# Side-chain swaps in a nanobody against a DUF5615 protein

The target is a DUF5615 domain-containing protein from Gemmatimonadales.

Target sequence: MRLLADENIPLATVRALRSAGHDVYSAAEANPGAADAVHIERAIREDRLLITFDRDFGELAVRGKERPEAGVLLLRFIPKAAAEVTDLLLALLARSDVKWQGHISIIDGVHVRQRPI

Starting nanobody, numbered sequentially along its chain: QVQLVESGGGSVQAGGSLRLSCVASGDISSIYIFGWFRQAPGKEREGVAALNTRFSSTYYADSVKGRFTVSLDNAKNTVYLQMNSLKPEDTALYYCAATRRLVVFENDEDGFAYWGQGTQVTVSA

Backbone model:
């Protein structure tokens, strides 16, 4: 999948996602310290699923005139290590029964909840 | 090749407490979520509580939040459901369920591959 990982997504997780065949743009690698709006605009332009821990970032992504139609994946749990984020994202993105496009998807450590953008 | 066996059900008066146990055996090394479901007569089975062992995260249905607690004893491979302040509407057949998925949709029974046979809880007014 084409993904945009925000600055809080571990680089070890980004590398694992690439090894699994995903096209990942990492904000931490490419443009550290850029405003949230820059990352949202890139996700829209490049048709990337936006992955973030930040509730405010997720809300900003869906309030604009243009929205990330590939979707937003909002992680609402506190990981103890990069491996937890890696394991979760690899498992989530491998599921064929979940449609990410056009949805904000909220992950709380047990459940997936989705709503239309 | 996972077996789940519930126990600890019974009859209790409203306001009382019960602790359900679910002993897991077999190839359990990659079980990530244990869930408790219940089915009252004439109703659909519903999710009550769950524990994600990978993230140490819990879920409780609104109807039981603050009264029920799910926990795991890794040494005994046993999941517990502590049920306090029981109400007549808690009367149901309670099931333990397990899955190798890291996350599931809420009330998604199809997300759980392994099920116990259930234990009855009856709460008198």
């Amino acid at each position: 999948m084409r993904l945009l990982a925000d600055e809080n997504i571990p680089l070890a997780t980004v590398r694992a996602l690439r090894s699994a065949g995903h096209d990942v743009y990492s904000a931490a690698e490419a443009n550290p310290g850029a405003a949230d709006a820059v990352h949202i605009e890139r996700a829209i332009r490049e048709d990337r699923l936006l992955i973030t821990f930040d509730r405010d970032f997720g809300e900003l992504a869906v309030r604009g005139k243009e929205r990330p139609e590939a979707g937003v994946l909002l992680l609402r749990f506190i990981p103890k290590a990069a491996a937890e984020v890696t394991d979760l994202l690899l498992a989530l993105l491998a599921r064929s029964d979940v449609k990410w496009q056009g949805h904000i998807s909220i992950i709380d450590g047990v459940h997936v909840r989705q709503r239309p953008i | 090749q996972v077996q789940l066996v519930e126990s600890g059900g019974g009859s209790v008066q409203a306001g009382g407490s019960l602790r359900l146990s679910c002993v897991a055996s077999g190839d359990i090394s990659s079980i990530y979520i244990f869930g408790w479901f219940r089915q009252a007569p004439g109703k659909e089975r519903e999710g009550v509580a769950a524990l994600n062992t990978r993230f140490s995260s819990t879920y409780y249905a609104d109807s039981v939040k603050g009264r029920f607690t799910v926990s795991l004893d890794n040494a005994k491979n046993t999941v517990y459901l502590q049920m306090n302040s029981l109400k007549p509407e808690d009367t149901a057949l309670y099931y333990c369920a397990a899955t190798r998925r890291l996350v599931v949709f809420e009330n998604d029974e199809d997300g759980f591959a392994y099920w116990g046979q259930g234990t009855q809880v009856t709460v008198s007014a």

All structures and changes in binding here come from computation, not from measurement.

## Round 1: Y to L at position 59

What happens when leucine replaces this CDR2 tyrosine?

Result: The swap is predicted to weaken binding and is dropped. L59 rests against target V110 and H111 as Y59 does, but binder R101 loses its packing on target R95. The broader ring may cover this patch better.

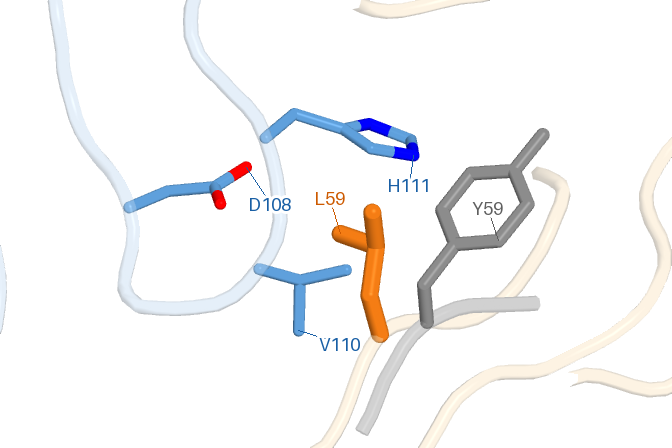
Y to L at position 59, with the old side chain gray, the new one orange, and target D108, V110 and H111 blue. Dashes in these pictures mark polar contacts in a single prediction; only those that persist from model to model count as bonds in the text.

## Round 2: E to L at position 106

How does a hydrophobic side chain fare at this acidic CDR3 position?

Result: The variant scores far below the parent, which stays. E106 lies against target H111, whereas the variant cannot be placed reliably, so its contacts are unknown.

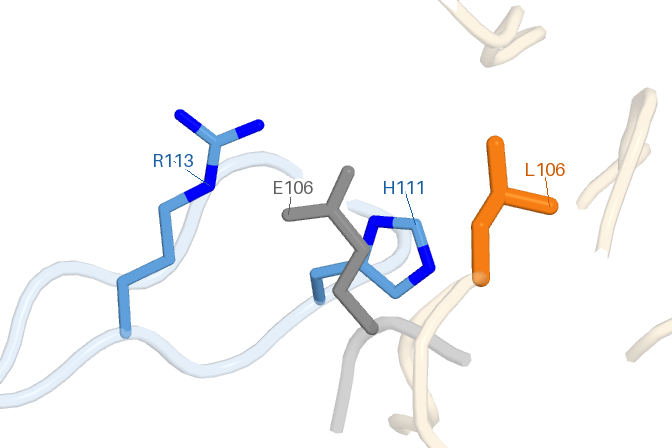
E to L at position 106, overlaid on the parent's pose beside target H111 and R113.

## Round 3: I to N at position 33 and E to K at position 106

What comes of pairing a polar CDR1 residue with a charge reversal in CDR3?

Result: The pair is predicted to impair binding severely, and neither swap is kept. In the parent, I33 grazes target V110 and E106 meets target H111. The variant has no dependable pose. Lysine might be repelled by nearby target R113, but the two effects cannot be separated.

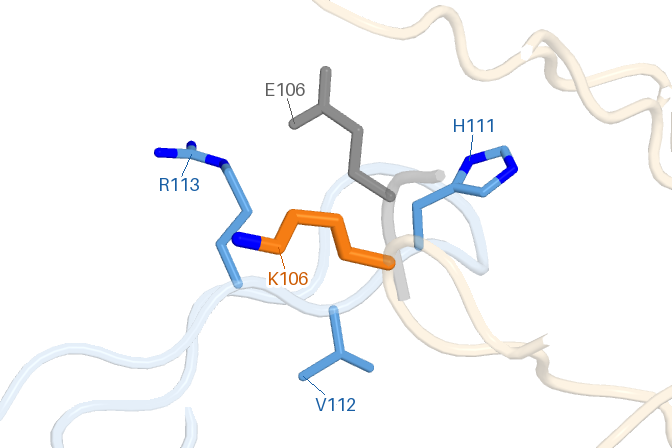
E to K at position 106, with target H111, V112 and R113.

## Round 4: F to L at position 55 and R to Q at position 101

How does binding respond when CDR2 gives up a ring and CDR3 a positive charge?

Result: The modelled interaction gets stronger, and this design becomes the parent. F55 contacts target F77, E84, L88 and G109, while L55 retains only E84 and G109. Binder R54 also loses its packing and salt bridge with target E84.

R101 presses against the like-charged target R95, which neutral Q101 only brushes. Relief of that repulsion may outweigh the lost contacts, though neither swap is tested alone.

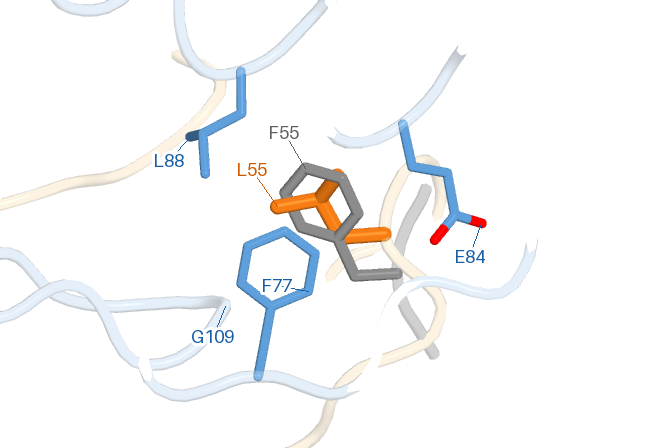
F to L at position 55, among target F77, E84, L88 and G109.

## Round 5: A to G at position 50

Does a single methyl group in CDR2 matter?

Result: The glycine variant is predicted to bind worse, so A50 stays. Both residues make only marginal contact with target V110, which leaves the difference unexplained. Glycine may loosen the local backbone.

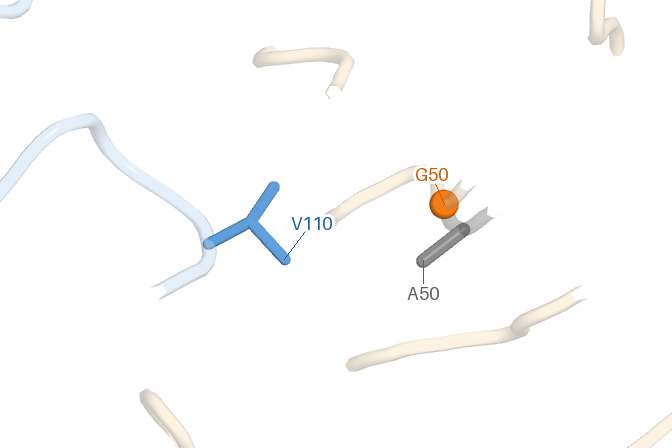
A to G at position 50, near target V110.

## Round 6: I to M at position 33 and V to T at position 103

What follows from a more flexible side chain in CDR1 and a hydroxyl in CDR3?

Result: The modelled interaction gets much weaker, and both swaps are discarded. The parent's I33 is peripheral, but its V103 nestles among target L88, L92, V110 and V112, with a backbone hydrogen bond to target R95. A hydroxyl would plausibly suit that oily pocket poorly, although two swaps and an uncertain pose leave the cause open.

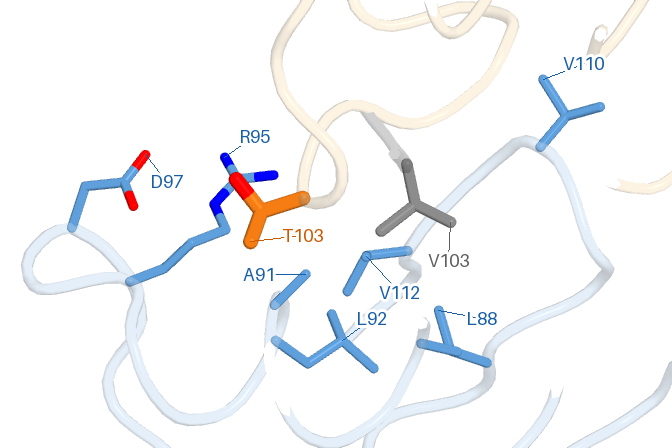
V to T at position 103, overlaid on the parent's pose among target L88, L92, V110 and V112.

## Round 7: E to L at position 106

How does this swap fare in a parent carrying L55 and Q101?

Result: Again it is predicted to weaken binding greatly and is dropped. E106 now lies along target H111 and R113, and its backbone hydrogen-bonds to that of target V112. No trustworthy placement emerges with leucine.

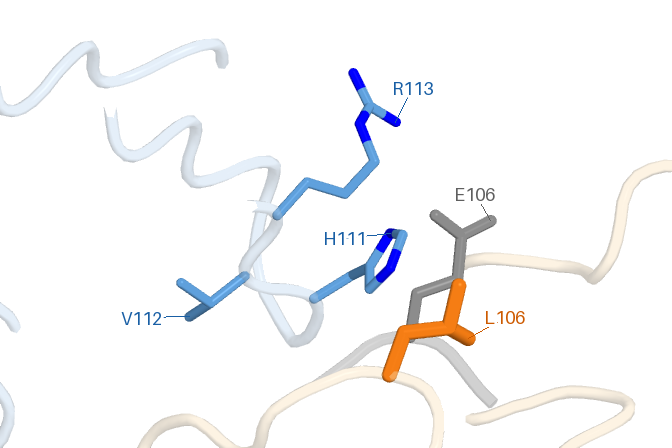
E to L at position 106, beside target H111, V112 and R113.

## Round 8: N to D at position 52

What if a CDR2 amide becomes an acid of similar shape?

Result: This design is predicted to bind far worse, so the parent stands. N52 hydrogen-bonds to the backbone of target G109. The variant's pose is unresolved, but aspartate lacks the amide's hydrogen-bond donor, which this contact probably needs.

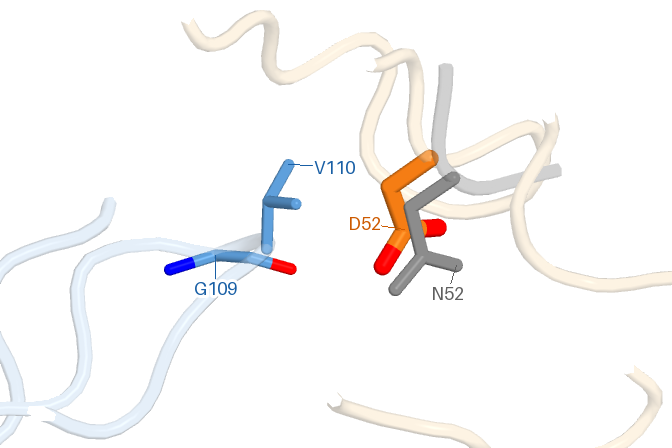
N to D at position 52, near target G109 and V110.

## Round 9: F to I at position 105

What does a smaller, branched side chain do in place of this CDR3 ring?

Result: The swap is predicted to improve binding and is carried forward. F105 packs against target V98, V112 and Q114, whereas I105 only skims target R95, D97, V98, H111 and V112. These lighter contacts do not explain the gain. Isoleucine's branching near the backbone may favor the extended shape that pairs with the target's strand.

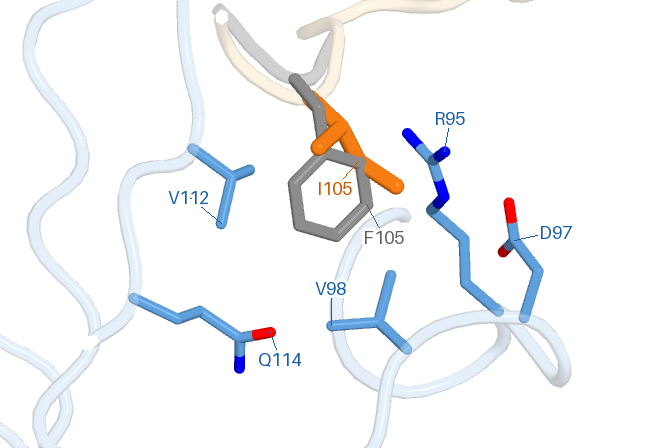
F to I at position 105, with target R95, D97, V98, V112 and Q114.

## Round 10: R to N at position 54 and I to L at position 105

What is the effect of a short, neutral CDR2 residue together with a shifted branch in CDR3?

Result: The combination scores well below the parent and is set aside. R54 forms salt bridges with target E84 and D87 in the current parent, while N54 scarcely reaches E84. L105 settles against target V112, and binder V104 gains packing on target H111. Lost contact with the acidic helix, altered strand geometry or both could be responsible.

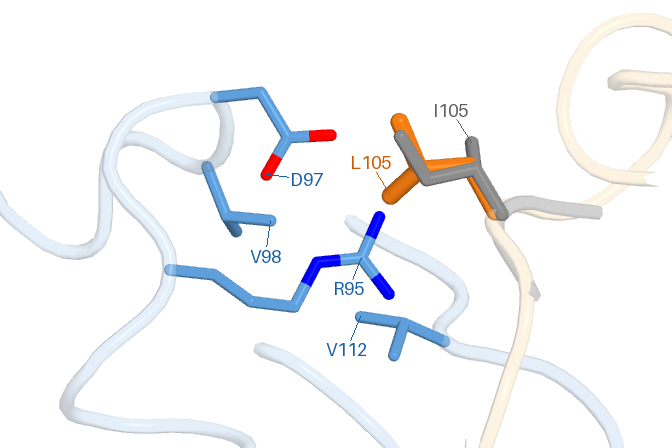
I to L at position 105, with target R95, D97, V98 and V112.

## Round 11: Q to R at position 101 and E to V at position 106

How does CDR3 fare with its arginine restored and its glutamate turned hydrophobic?

Result: Together the swaps are predicted to impair binding sharply, and the parent is retained. The variant cannot be positioned with confidence. It returns a positive charge to where Q101 brushes target R95. It also removes E106, which now adds a salt bridge with target R113 to its earlier contacts. Both changes could be electrostatically costly.

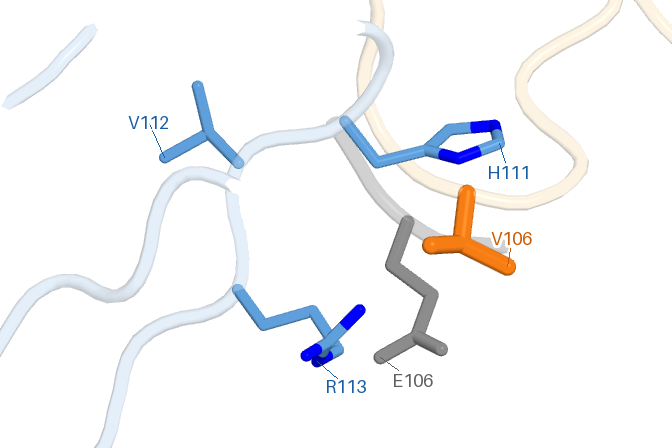
E to V at position 106, beside target H111, V112 and R113.

## Round 12: V to E at position 104

What does an extra negative charge do in this stretch of CDR3?

Result: The modelled interaction becomes far weaker, so V104 remains. Both residues form backbone hydrogen bonds with target V110 and V112, so those bonds do not explain the loss. Glutamate may be costly to strip of water here, or less suited to a strand.

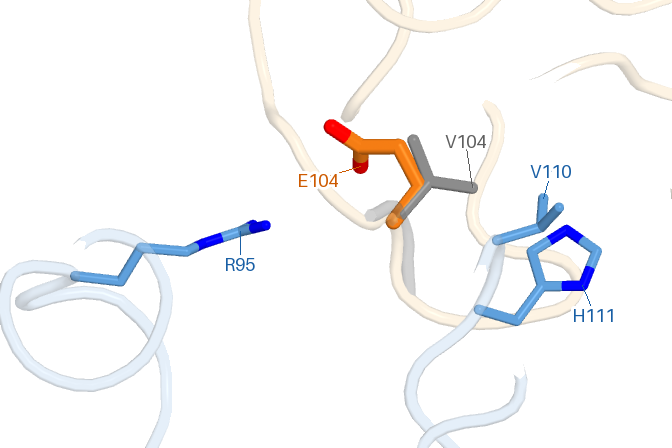
V to E at position 104, near target R95, V110 and H111.

## Round 13: E to L at position 106

With I105 now next door, what does leucine do here?

Result: The variant is predicted to bind much worse and is not kept. L106 preserves the backbone hydrogen bond to target V112, but loses the packing on target H111 and R113 and the salt bridge to R113. New packing between binder V104 and target H111 does not compensate, suggesting that the glutamate side chain itself matters.

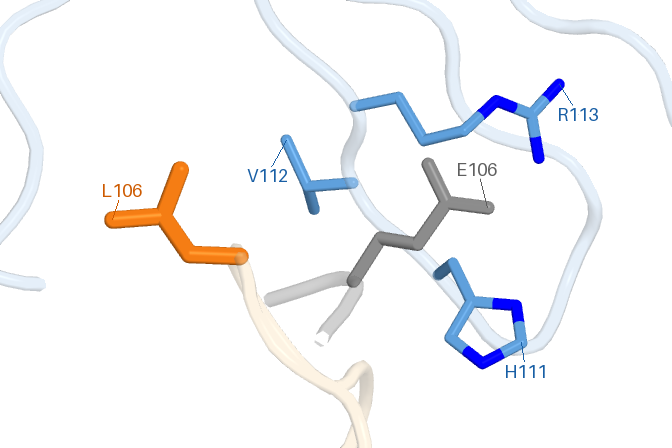
E to L at position 106, with target H111, V112 and R113.

## Round 14: V to T at position 104

What if this CDR3 residue keeps its shape but turns polar?

Result: Threonine scores far below valine, leaving the parent unchanged. T104 keeps the backbone pairing with target V110 and V112 and even adds a hydrogen bond to the V110 backbone. Since glutamate also fares badly, the likeliest reading is that this position prefers a nonpolar side chain.

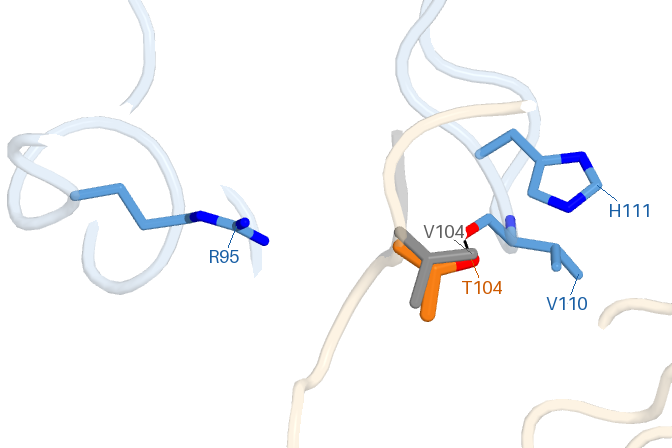
V to T at position 104, near target R95, V110 and H111.

## Round 15: R to Y at position 54

How does a neutral aromatic residue compare with this CDR2 arginine?

Result: Tyrosine is predicted to strengthen binding and joins the parent. The salt bridges to target E84 and D87 give way to packing on both and a hydrogen bond to D87. Binder Q101 also gains a hydrogen bond to target R95. A ring with a polar tip apparently suits this helix surface better than a flexible charge.

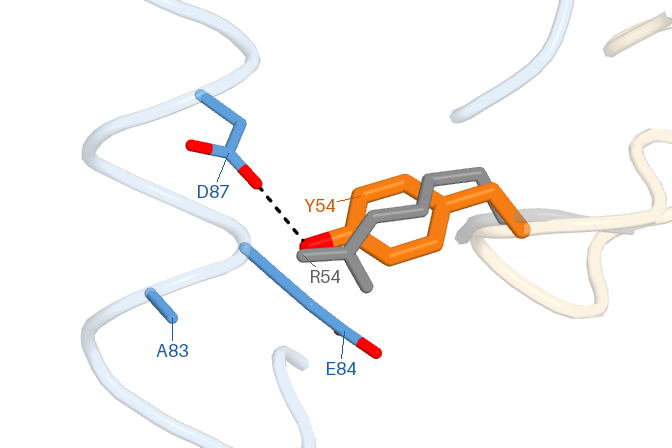
R to Y at position 54, beside target A83, E84 and D87.

## Round 16: N to S at position 52

What changes with a shorter polar side chain at this CDR2 position?

Result: The modelled interaction weakens, and N52 is retained. S52 only grazes target G109 and V110, without asparagine's hydrogen bond to the G109 backbone. Serine is probably too short to make it.

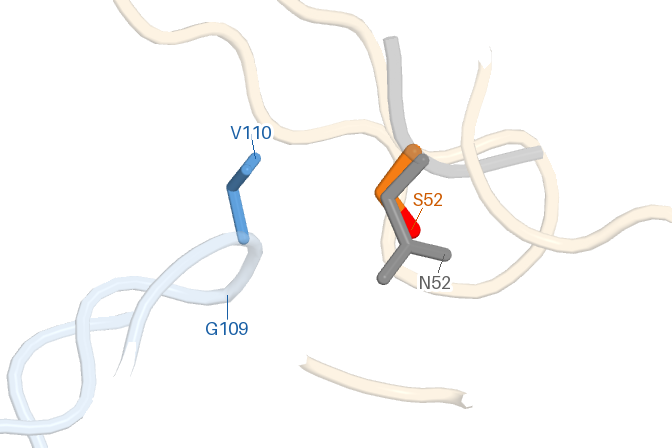
N to S at position 52, with target G109 and V110.

## The final design and what the target favors

The best design comes from round 15 and is predicted to bind far better than the start, with a confidently modelled interface. It carries R to Y at position 54, F to L at position 55, R to Q at position 101 and F to I at position 105.

Final sequence: QVQLVESGGGSVQAGGSLRLSCVASGDISSIYIFGWFRQAPGKEREGVAALNTYLSSTYYADSVKGRFTVSLDNAKNTVYLQMNSLKPEDTALYYCAATRQLVVIENDEDGFAYWGQGTQVTVSA

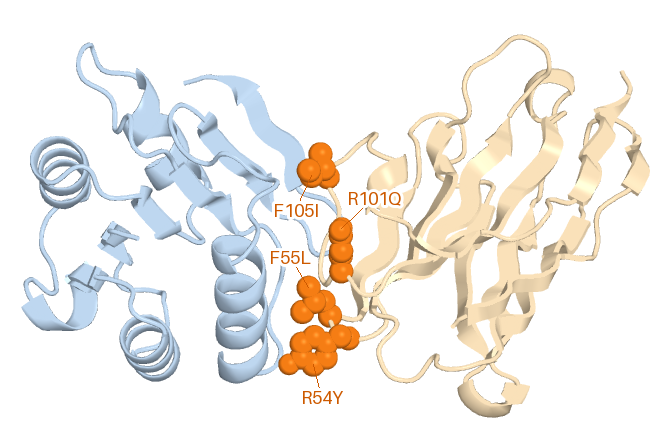
The final complex, with the target pale blue, the binder pale orange and the side chains that differ from the start as orange spheres.

The predictions favor a CDR3 that pairs its backbone with target V110 and V112. Along it, they favor hydrophobic V103 against target L88 and L92, nonpolar V104, isoleucine at 105 against target V98, and acidic E106 beside target H111 and R113. Neutral Q101 facing target R95 also appears suitable, though its gain is seen only together with L55.

In CDR2, they favor the N52 amide at the backbone of target G109, tyrosine at 54 across target E84 and D87, tyrosine at 59 over target V110 and H111, and alanine over glycine at 50.

The swaps to avoid, by these predictions, are those that make position 106 hydrophobic, make 104 polar or remove the amide at 52. Paired swaps also cast doubt on a polar residue at 103 and a positive charge at 101 or 106.